# Interface mutations in a minibinder against a PTS IIA subunit

The target is the mannose/fructose/sorbose family PTS system IIA subunit from *Pelosinus*.

Target sequence: MVGVVIVAHGSFASALLTTAEQIAGKQEQVVSLDFTMGENTADLQLRIREAVRGVDTGQGTIIIVDLLGGSPYQAAAIVAMQQPGIEMVAGVNMPMLLEILPARNDKLMNVTSAALNGGHDGIRNFDIMK

Starting minibinder: STRREQAREAVQAALRAVREYRAARADDGLPNDHILDGIEELLERQFRGLDEIEDPEVIESAFEFAEELRELLARQ

In silico complex, binder last:
Amino acid sequence: MVGVVIVAHGSFASALLTTAEQIAGKQEQVVSLDFTMGENTADLQLRIREAVRGVDTGQGTIIIVDLLGGSPYQAAAIVAMQQPGIEMVAGVNMPMLLEILPARNDKLMNVTSAALNGGHDGIRNFDIMK
Amino acid sequence: STRREQAREAVQAALRAVREYRAARADDGLPNDHILDGIEELLERQFRGLDEIEDPEVIESAFEFAEELRELLARQ
């Protein structure tokens, strides 16, 4: 199954995973990394590399971050450029995460598409007739 | 400030390096092409917006990312 690494500022990553597990049950091969201001980039990259190794089953890893361009994004991008089989998505929300979890027995690119679709489809305005 | 100018120069150099890296491999099809799309977008945003950033830690982060990325691409 595709491994999942969630990296975000503050306690957001752990809060997302905890909440998702309350809704969908306990999840294997999923980890959250909370980024605290003051952690240097090299240490965060090391934590991300170790997390990717820990969730890897040979089916690839999706790294999900909170904000494009933040420290979690930058560190994950360096790791993703250094090794194959990693996809990245920025702008995590609960609909995105809940769509990924049941899709993880699929190919990495299909799981990545599910993440994008789930994240976008979960954001609604009252204009429901469109 | 001098550090802001250094960061802007580093971001611009990294953006050139990414574009040159992609151009040199355009015929091969890059397996990480959408990762490179995201990186290029970030570098463009940083280059355009660095003059308006007040937080020195954000300025330093942009510099460090740009420098590390250039080093990584040079090893590819």

All structures and binding outcomes here are computed predictions, untested by experiment.

## 1. Binder positions 35, 45, 65 and 68

The candidate with p.Ile35Tyr, p.Arg45Gly, p.Phe65Trp and p.Glu68Met shows a large predicted loss in affinity against its parent (the best design so far, here the starting one). In the parent, Ile35 of helix 2 packs against target Ala80, Met81 and Met88. From helix 3, Phe65 meets target Gln74 and Ile78, while Glu68 hydrogen-bonds to target Gln45. The candidate cannot be placed reliably, so no single cause emerges.

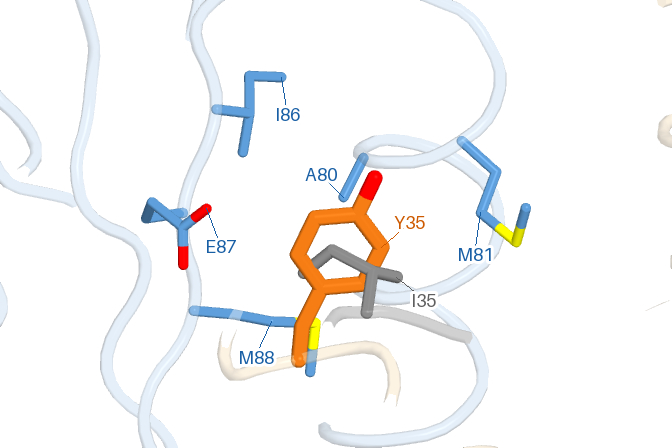
The p.Ile35Tyr site, with the old side chain gray, the new one orange, and target residues including Ala80, Met81 and Met88 blue. Here and below, any dashes link polar atoms that lie close in one sampled model; the discussion ignores those that don't recur across predictions.

## 2. Binder positions 39, 45 and 65

Together, p.Ile39Leu, p.Arg45Tyr and p.Phe65Leu make for a much worse predicted binder. The parent's Ile39 rests on target Ala77 and Met81, whereas its Arg45 only grazes target Leu68. No dependable complex results, perhaps because leucine cannot fill the space of the Phe65 ring.

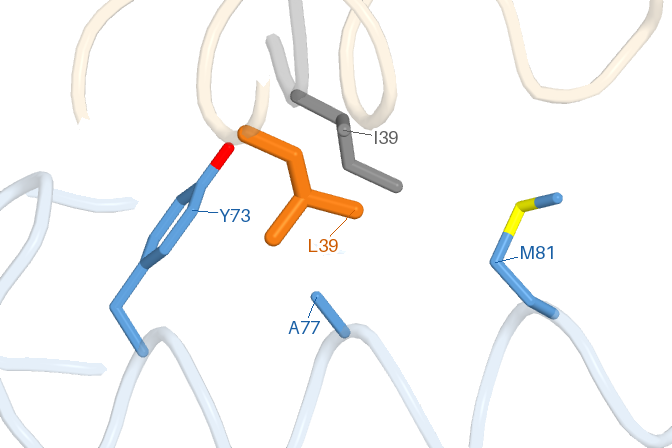
The p.Ile39Leu site near target Tyr73, Ala77 and Met81.

## 3. Binder positions 27, 45, 65 and 68

With p.Asp27Gly, p.Arg45Ala, p.Phe65Leu and p.Glu68Arg, predicted affinity sinks far below the parent's. Binder Asp27 has no lasting contact to lose, but both residues facing target Ile78 change, one reversing its charge. The binding mode is again uncertain.

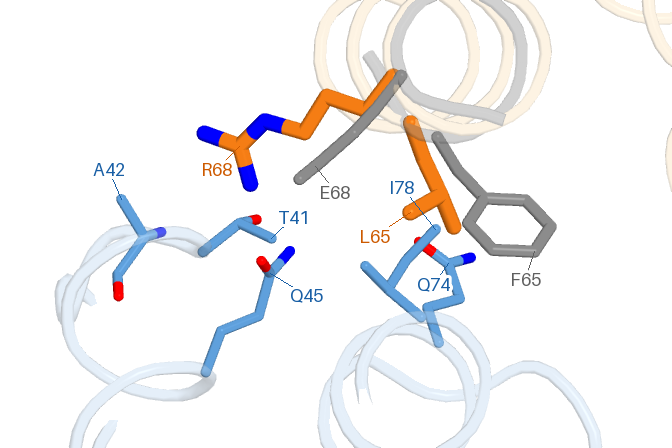
Mutations p.Phe65Leu and p.Glu68Arg, overlaid on the parent's pose, near target Gln45, Gln74 and Ile78.

## 4. Binder positions 33, 35, 42 and 72

The verdict on p.Asp33Asn, p.Ile35Phe, p.Leu42Tyr and p.Leu72Val is improved predicted binding, and this candidate becomes the parent. Phe35 retains the isoleucine's contacts, adds target Ala77 and forms a backbone hydrogen bond to target Glu87. Tyr42 extends the packing on target Gly69 and Tyr73 to Leu68, and hydrogen-bonds to Gln74. Binder Val72 stays against target Met81 and Gln82, and loop residue Asn33 brushes target Glu87.

The larger rings plausibly cover more nonpolar surface, offsetting hydrogen bonds lost at binder His34 and Gly38, but no mutation can be credited alone.

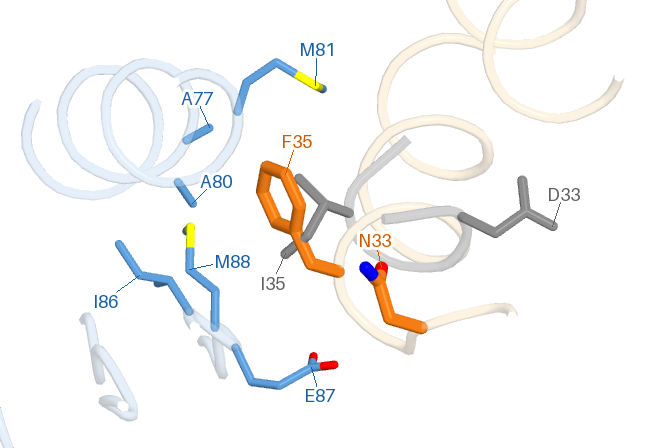
Mutations p.Ile35Phe and p.Asp33Asn near target Ala77, Met81, Glu87 and Met88.

## 5. Binder positions 35, 39 and 72

If p.Phe35Met, p.Ile39Leu and p.Val72Pro are introduced, the parent is predicted to remain much the better binder. Met35 no longer reaches target Ala77, and residue 39 shifts from target Tyr73 to Met81. Pro72 keeps the valine's contacts but, lacking an amide hydrogen, may disrupt helix 3.

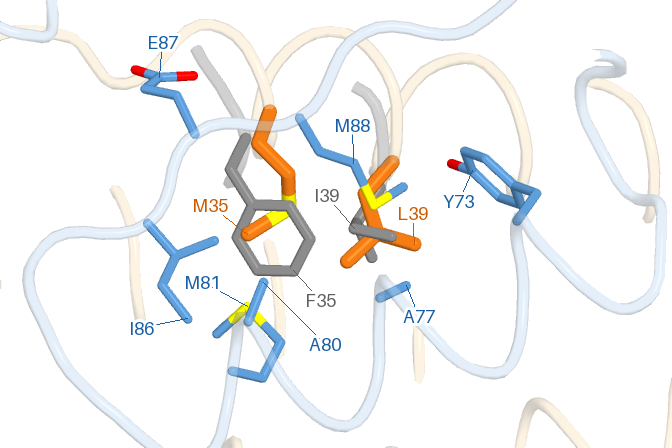
Mutations p.Phe35Met and p.Ile39Leu near target Tyr73, Ala77 and Met81.

## 6. Binder position 36

Variant p.Leu36Asp shows a large loss in predicted affinity. Leu36, in helix 2, packs against target Met81, whereas aspartate makes no persistent contact. This isolated mutation suggests that the methionine needs a hydrophobic neighbor, which a short, charged side chain cannot provide.

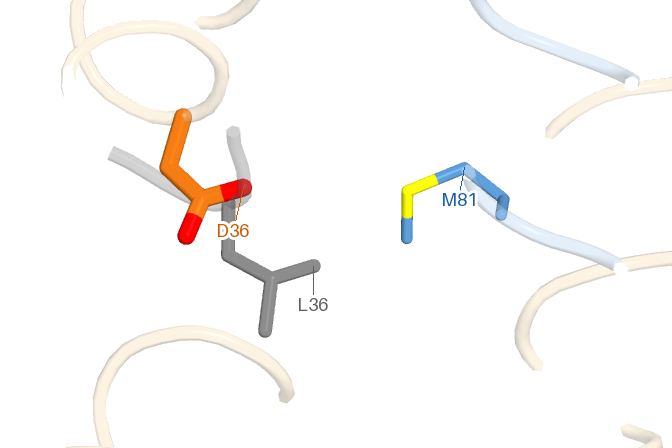
The p.Leu36Asp site beside target Met81.

## 7. Binder positions 21, 42 and 65

Combining p.Tyr21Leu, p.Tyr42Leu and p.Phe65His makes for a far worse predicted binder. Two contacting rings are lost at 21 and 42, and a smaller, polar ring replaces Phe65, which in the parent covers target Gln74, Ala77 and Ile78. Without a reliable model of the complex, these effects cannot be separated.

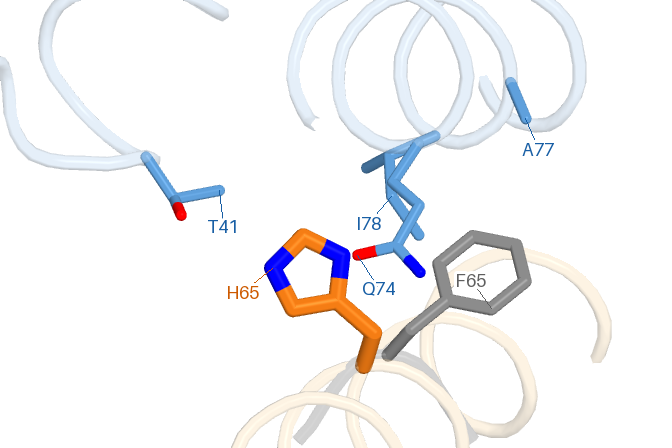
Mutation p.Phe65His, overlaid on the parent's pose, near target Gln74, Ala77 and Ile78.

## 8. Binder positions 35, 65 and 73

The expected affinity of the p.Phe35Trp, p.Phe65Tyr and p.Leu73Lys candidate falls far below the parent's. No convincing placement is found. Enlarging both phenylalanines may crowd their sites, and lysine brings charge to where binder Leu73 meets target Met81.

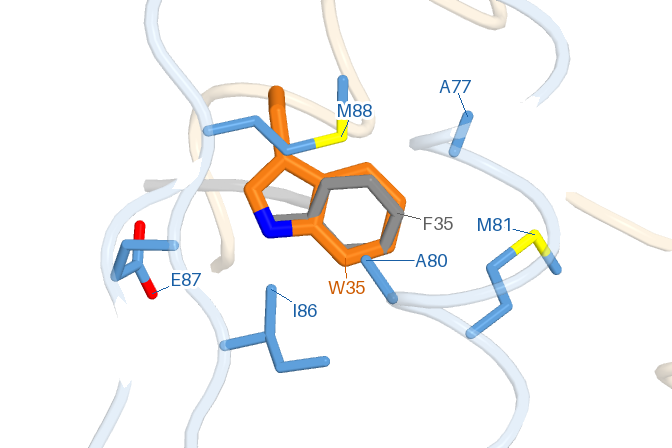
The p.Phe35Trp site near target Ala80, Met81 and Met88.

## 9. Binder positions 35, 42, 73 and 76

For p.Phe35Tyr, p.Tyr42Ile, p.Leu73Ile and p.Gln76Arg, the conclusion is poorer predicted binding. Tyr35 gains hydrogen bonds to target Tyr73 and the Ala80 backbone but loses Ala77 and the bond to Glu87. Binder Ile42 and Ser61 lack the parent's bonds to target Gln74. Binder Ile73 still touches target Met81, whose backbone now bonds to Arg76. The new polar contacts apparently do not repay the losses.

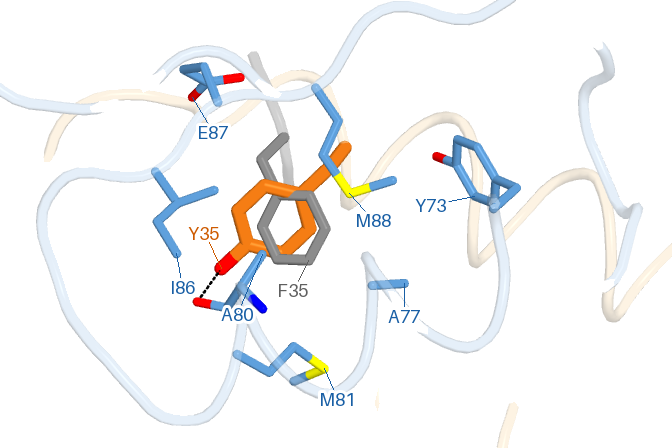
The p.Phe35Tyr site near target Tyr73, Ala77, Ala80 and Glu87.

## 10. Binder positions 35, 68 and 69

With p.Phe35Gln, p.Glu68Gln and p.Leu69Ala in place, the parent remains the better predicted binder. Gln35 leaves the hydrophobic patch to bond with the backbone of target Ile86, and binder Ala69 no longer reaches target Ile78. Binder Gln68 preserves the glutamate's contacts, so reduced nonpolar packing seems the likelier cause.

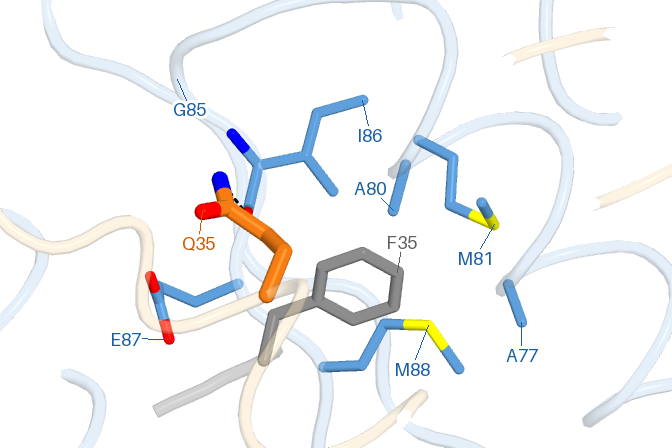
The p.Phe35Gln site near target Met81, Ile86 and Met88.

## 11. Binder position 21

Variant p.Tyr21Met suffers a large drop in computed affinity. Both residues at this helix 1 position only skim target Met81, so direct contact hardly explains it. Binder Phe35 loses its backbone bond to target Glu87, suggesting that the tyrosine helps position helix 2.

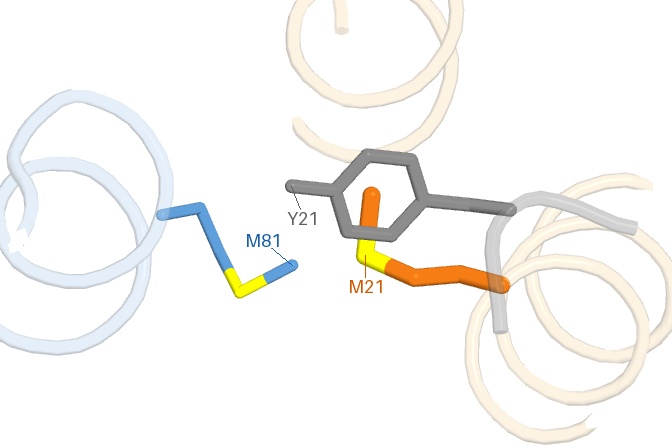
The p.Tyr21Met site beside target Met81.

## 12. Binder position 34

Against the target, p.His34Tyr makes for a better predicted binder and is carried forward. Tyr34, in helix 2, keeps the backbone bond to target Glu87 and the packing on Met109 and Thr112, and now also lies against Glu87, Ser113 and Leu116. The larger ring's broader coverage probably accounts for the gain, even though binder Tyr42 loses its bond to target Gln74.

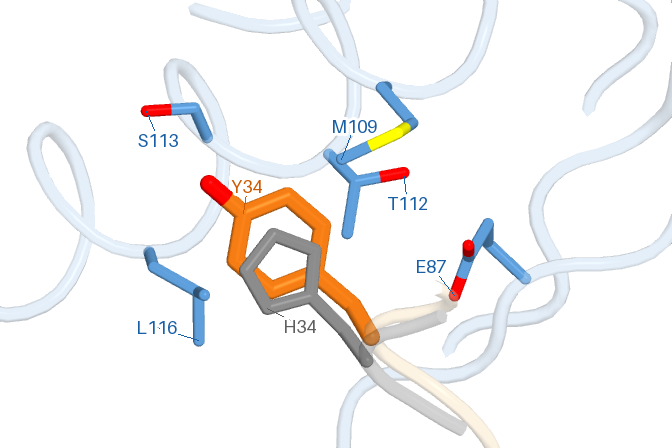
The p.His34Tyr site near target Glu87, Met109, Thr112, Ser113 and Leu116.

## 13. Binder positions 13, 45 and 73

With p.Ala13Arg, p.Arg45Glu and p.Leu73Thr, predicted affinity rises above the parent's, and all three are retained. Binder residues 13 and 45 make no sustained contact before or after, and Thr73 meets target Met81 as leucine does. Binder Tyr34 even loses target Leu116, so the contacts leave this gain unexplained.

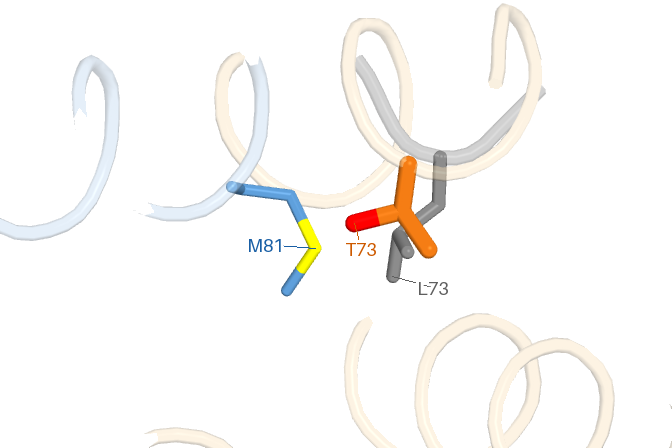
The p.Leu73Thr site beside target Met81.

## 14. Binder positions 33, 34, 35 and 65

The result of p.Asn33Glu, p.Tyr34Glu, p.Phe35Ile and p.Phe65Leu is much poorer predicted binding. Three interface rings disappear, and two carboxylates replace residues lying against target Glu87. Lost packing and charge repulsion could each explain why no trustworthy complex is obtained.

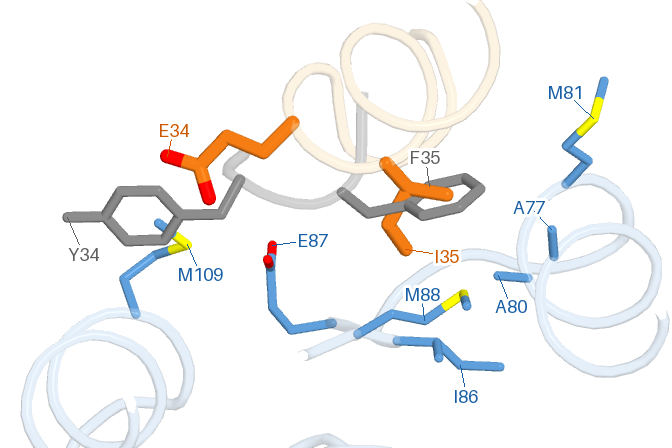
Mutations p.Phe35Ile and p.Tyr34Glu near target Met81, Glu87, Met88 and Met109.

## 15. Binder positions 34, 36 and 42

If p.Tyr34Ile, p.Leu36Val and p.Tyr42His are adopted, the parent is expected to bind far better. Ile34 gives up packing on target Glu87 and Ser113, Val36 scarcely reaches target Met81, and His42 loses target Leu68. Smaller side chains seem to thin the interface, despite new backbone bonds from binder Gly38 and Ile39 to target Tyr73.

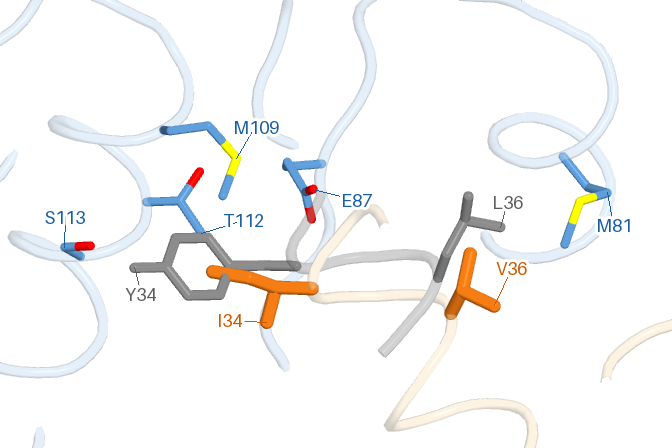
Mutations p.Tyr34Ile and p.Leu36Val near target Met81, Glu87 and Ser113.

## 16. Binder positions 36, 39, 68 and 73

The candidate with p.Leu36Lys, p.Ile39Ala, p.Glu68Asp and p.Thr73Gly shows a large predicted loss in affinity. Its placement is unresolved, but lysine and glycine are plausibly poor partners for target Met81. Alanine may fall short of target Tyr73, and aspartate of target Gln45.

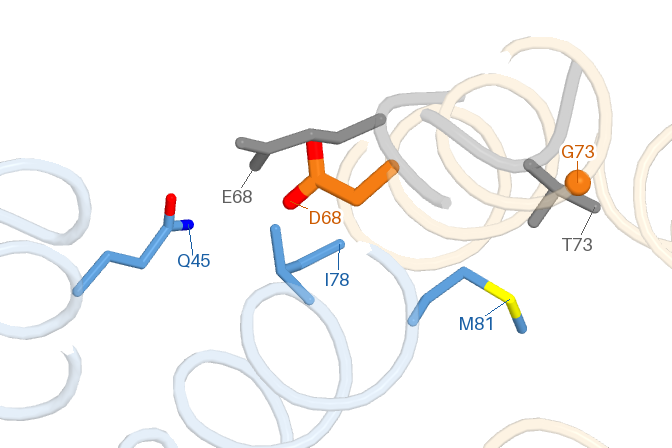
Mutations p.Glu68Asp and p.Thr73Gly, overlaid on the parent's pose, near target Gln45, Ile78 and Met81.

## The best design and what the predictions favor

Candidate 13, which also carries the mutations of candidates 4 and 12, is the best overall. It has a confidently modelled interface and is predicted to bind far better than the starting design.

Final minibinder: STRREQAREAVQRALRAVREYRAARADDGLPNNYFLDGIEEYLEEQFRGLDEIEDPEVIESAFEFAEELREVTARQ

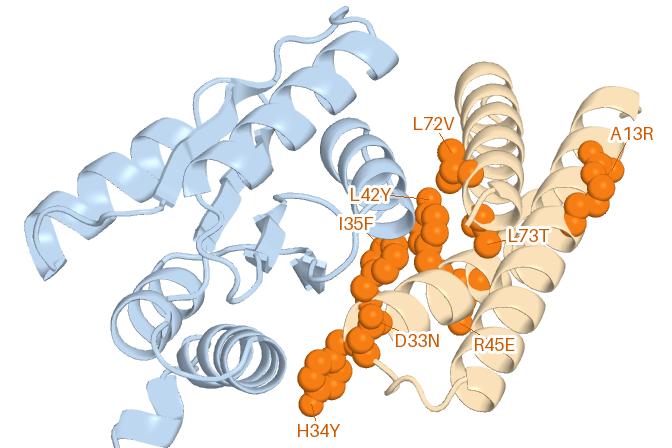
The final complex, with the target pale blue, the binder pale orange and side chains differing from the start as orange spheres.

The predictions favor a largely hydrophobic face centered on target Met81, which is surrounded by binder Tyr21, Phe35, Leu36, Leu69, Val72 and Thr73. Single mutations support leucine at 36, tyrosine at 21, and tyrosine at 34, where the ring spans target Glu87, Met109, Thr112 and Ser113.

Evidence from combined mutations is less direct. It favors phenylalanine at 35, over target Ala77, Ala80 and Met88, and Ile39 and Tyr42 against target Tyr73. It also favors Phe65 over target Ile78, since every candidate replacing it lacks a reliable binding mode. Binder Ser61 and Glu68 supply hydrogen bonds to target Gln74 and Gln45, respectively.

The predictions argue against charge at binder position 36 and, more tentatively, against acidic residues beside target Glu87, proline in helix 3, smaller replacements for the interface rings, and exchanging nonpolar packing for extra hydrogen bonds.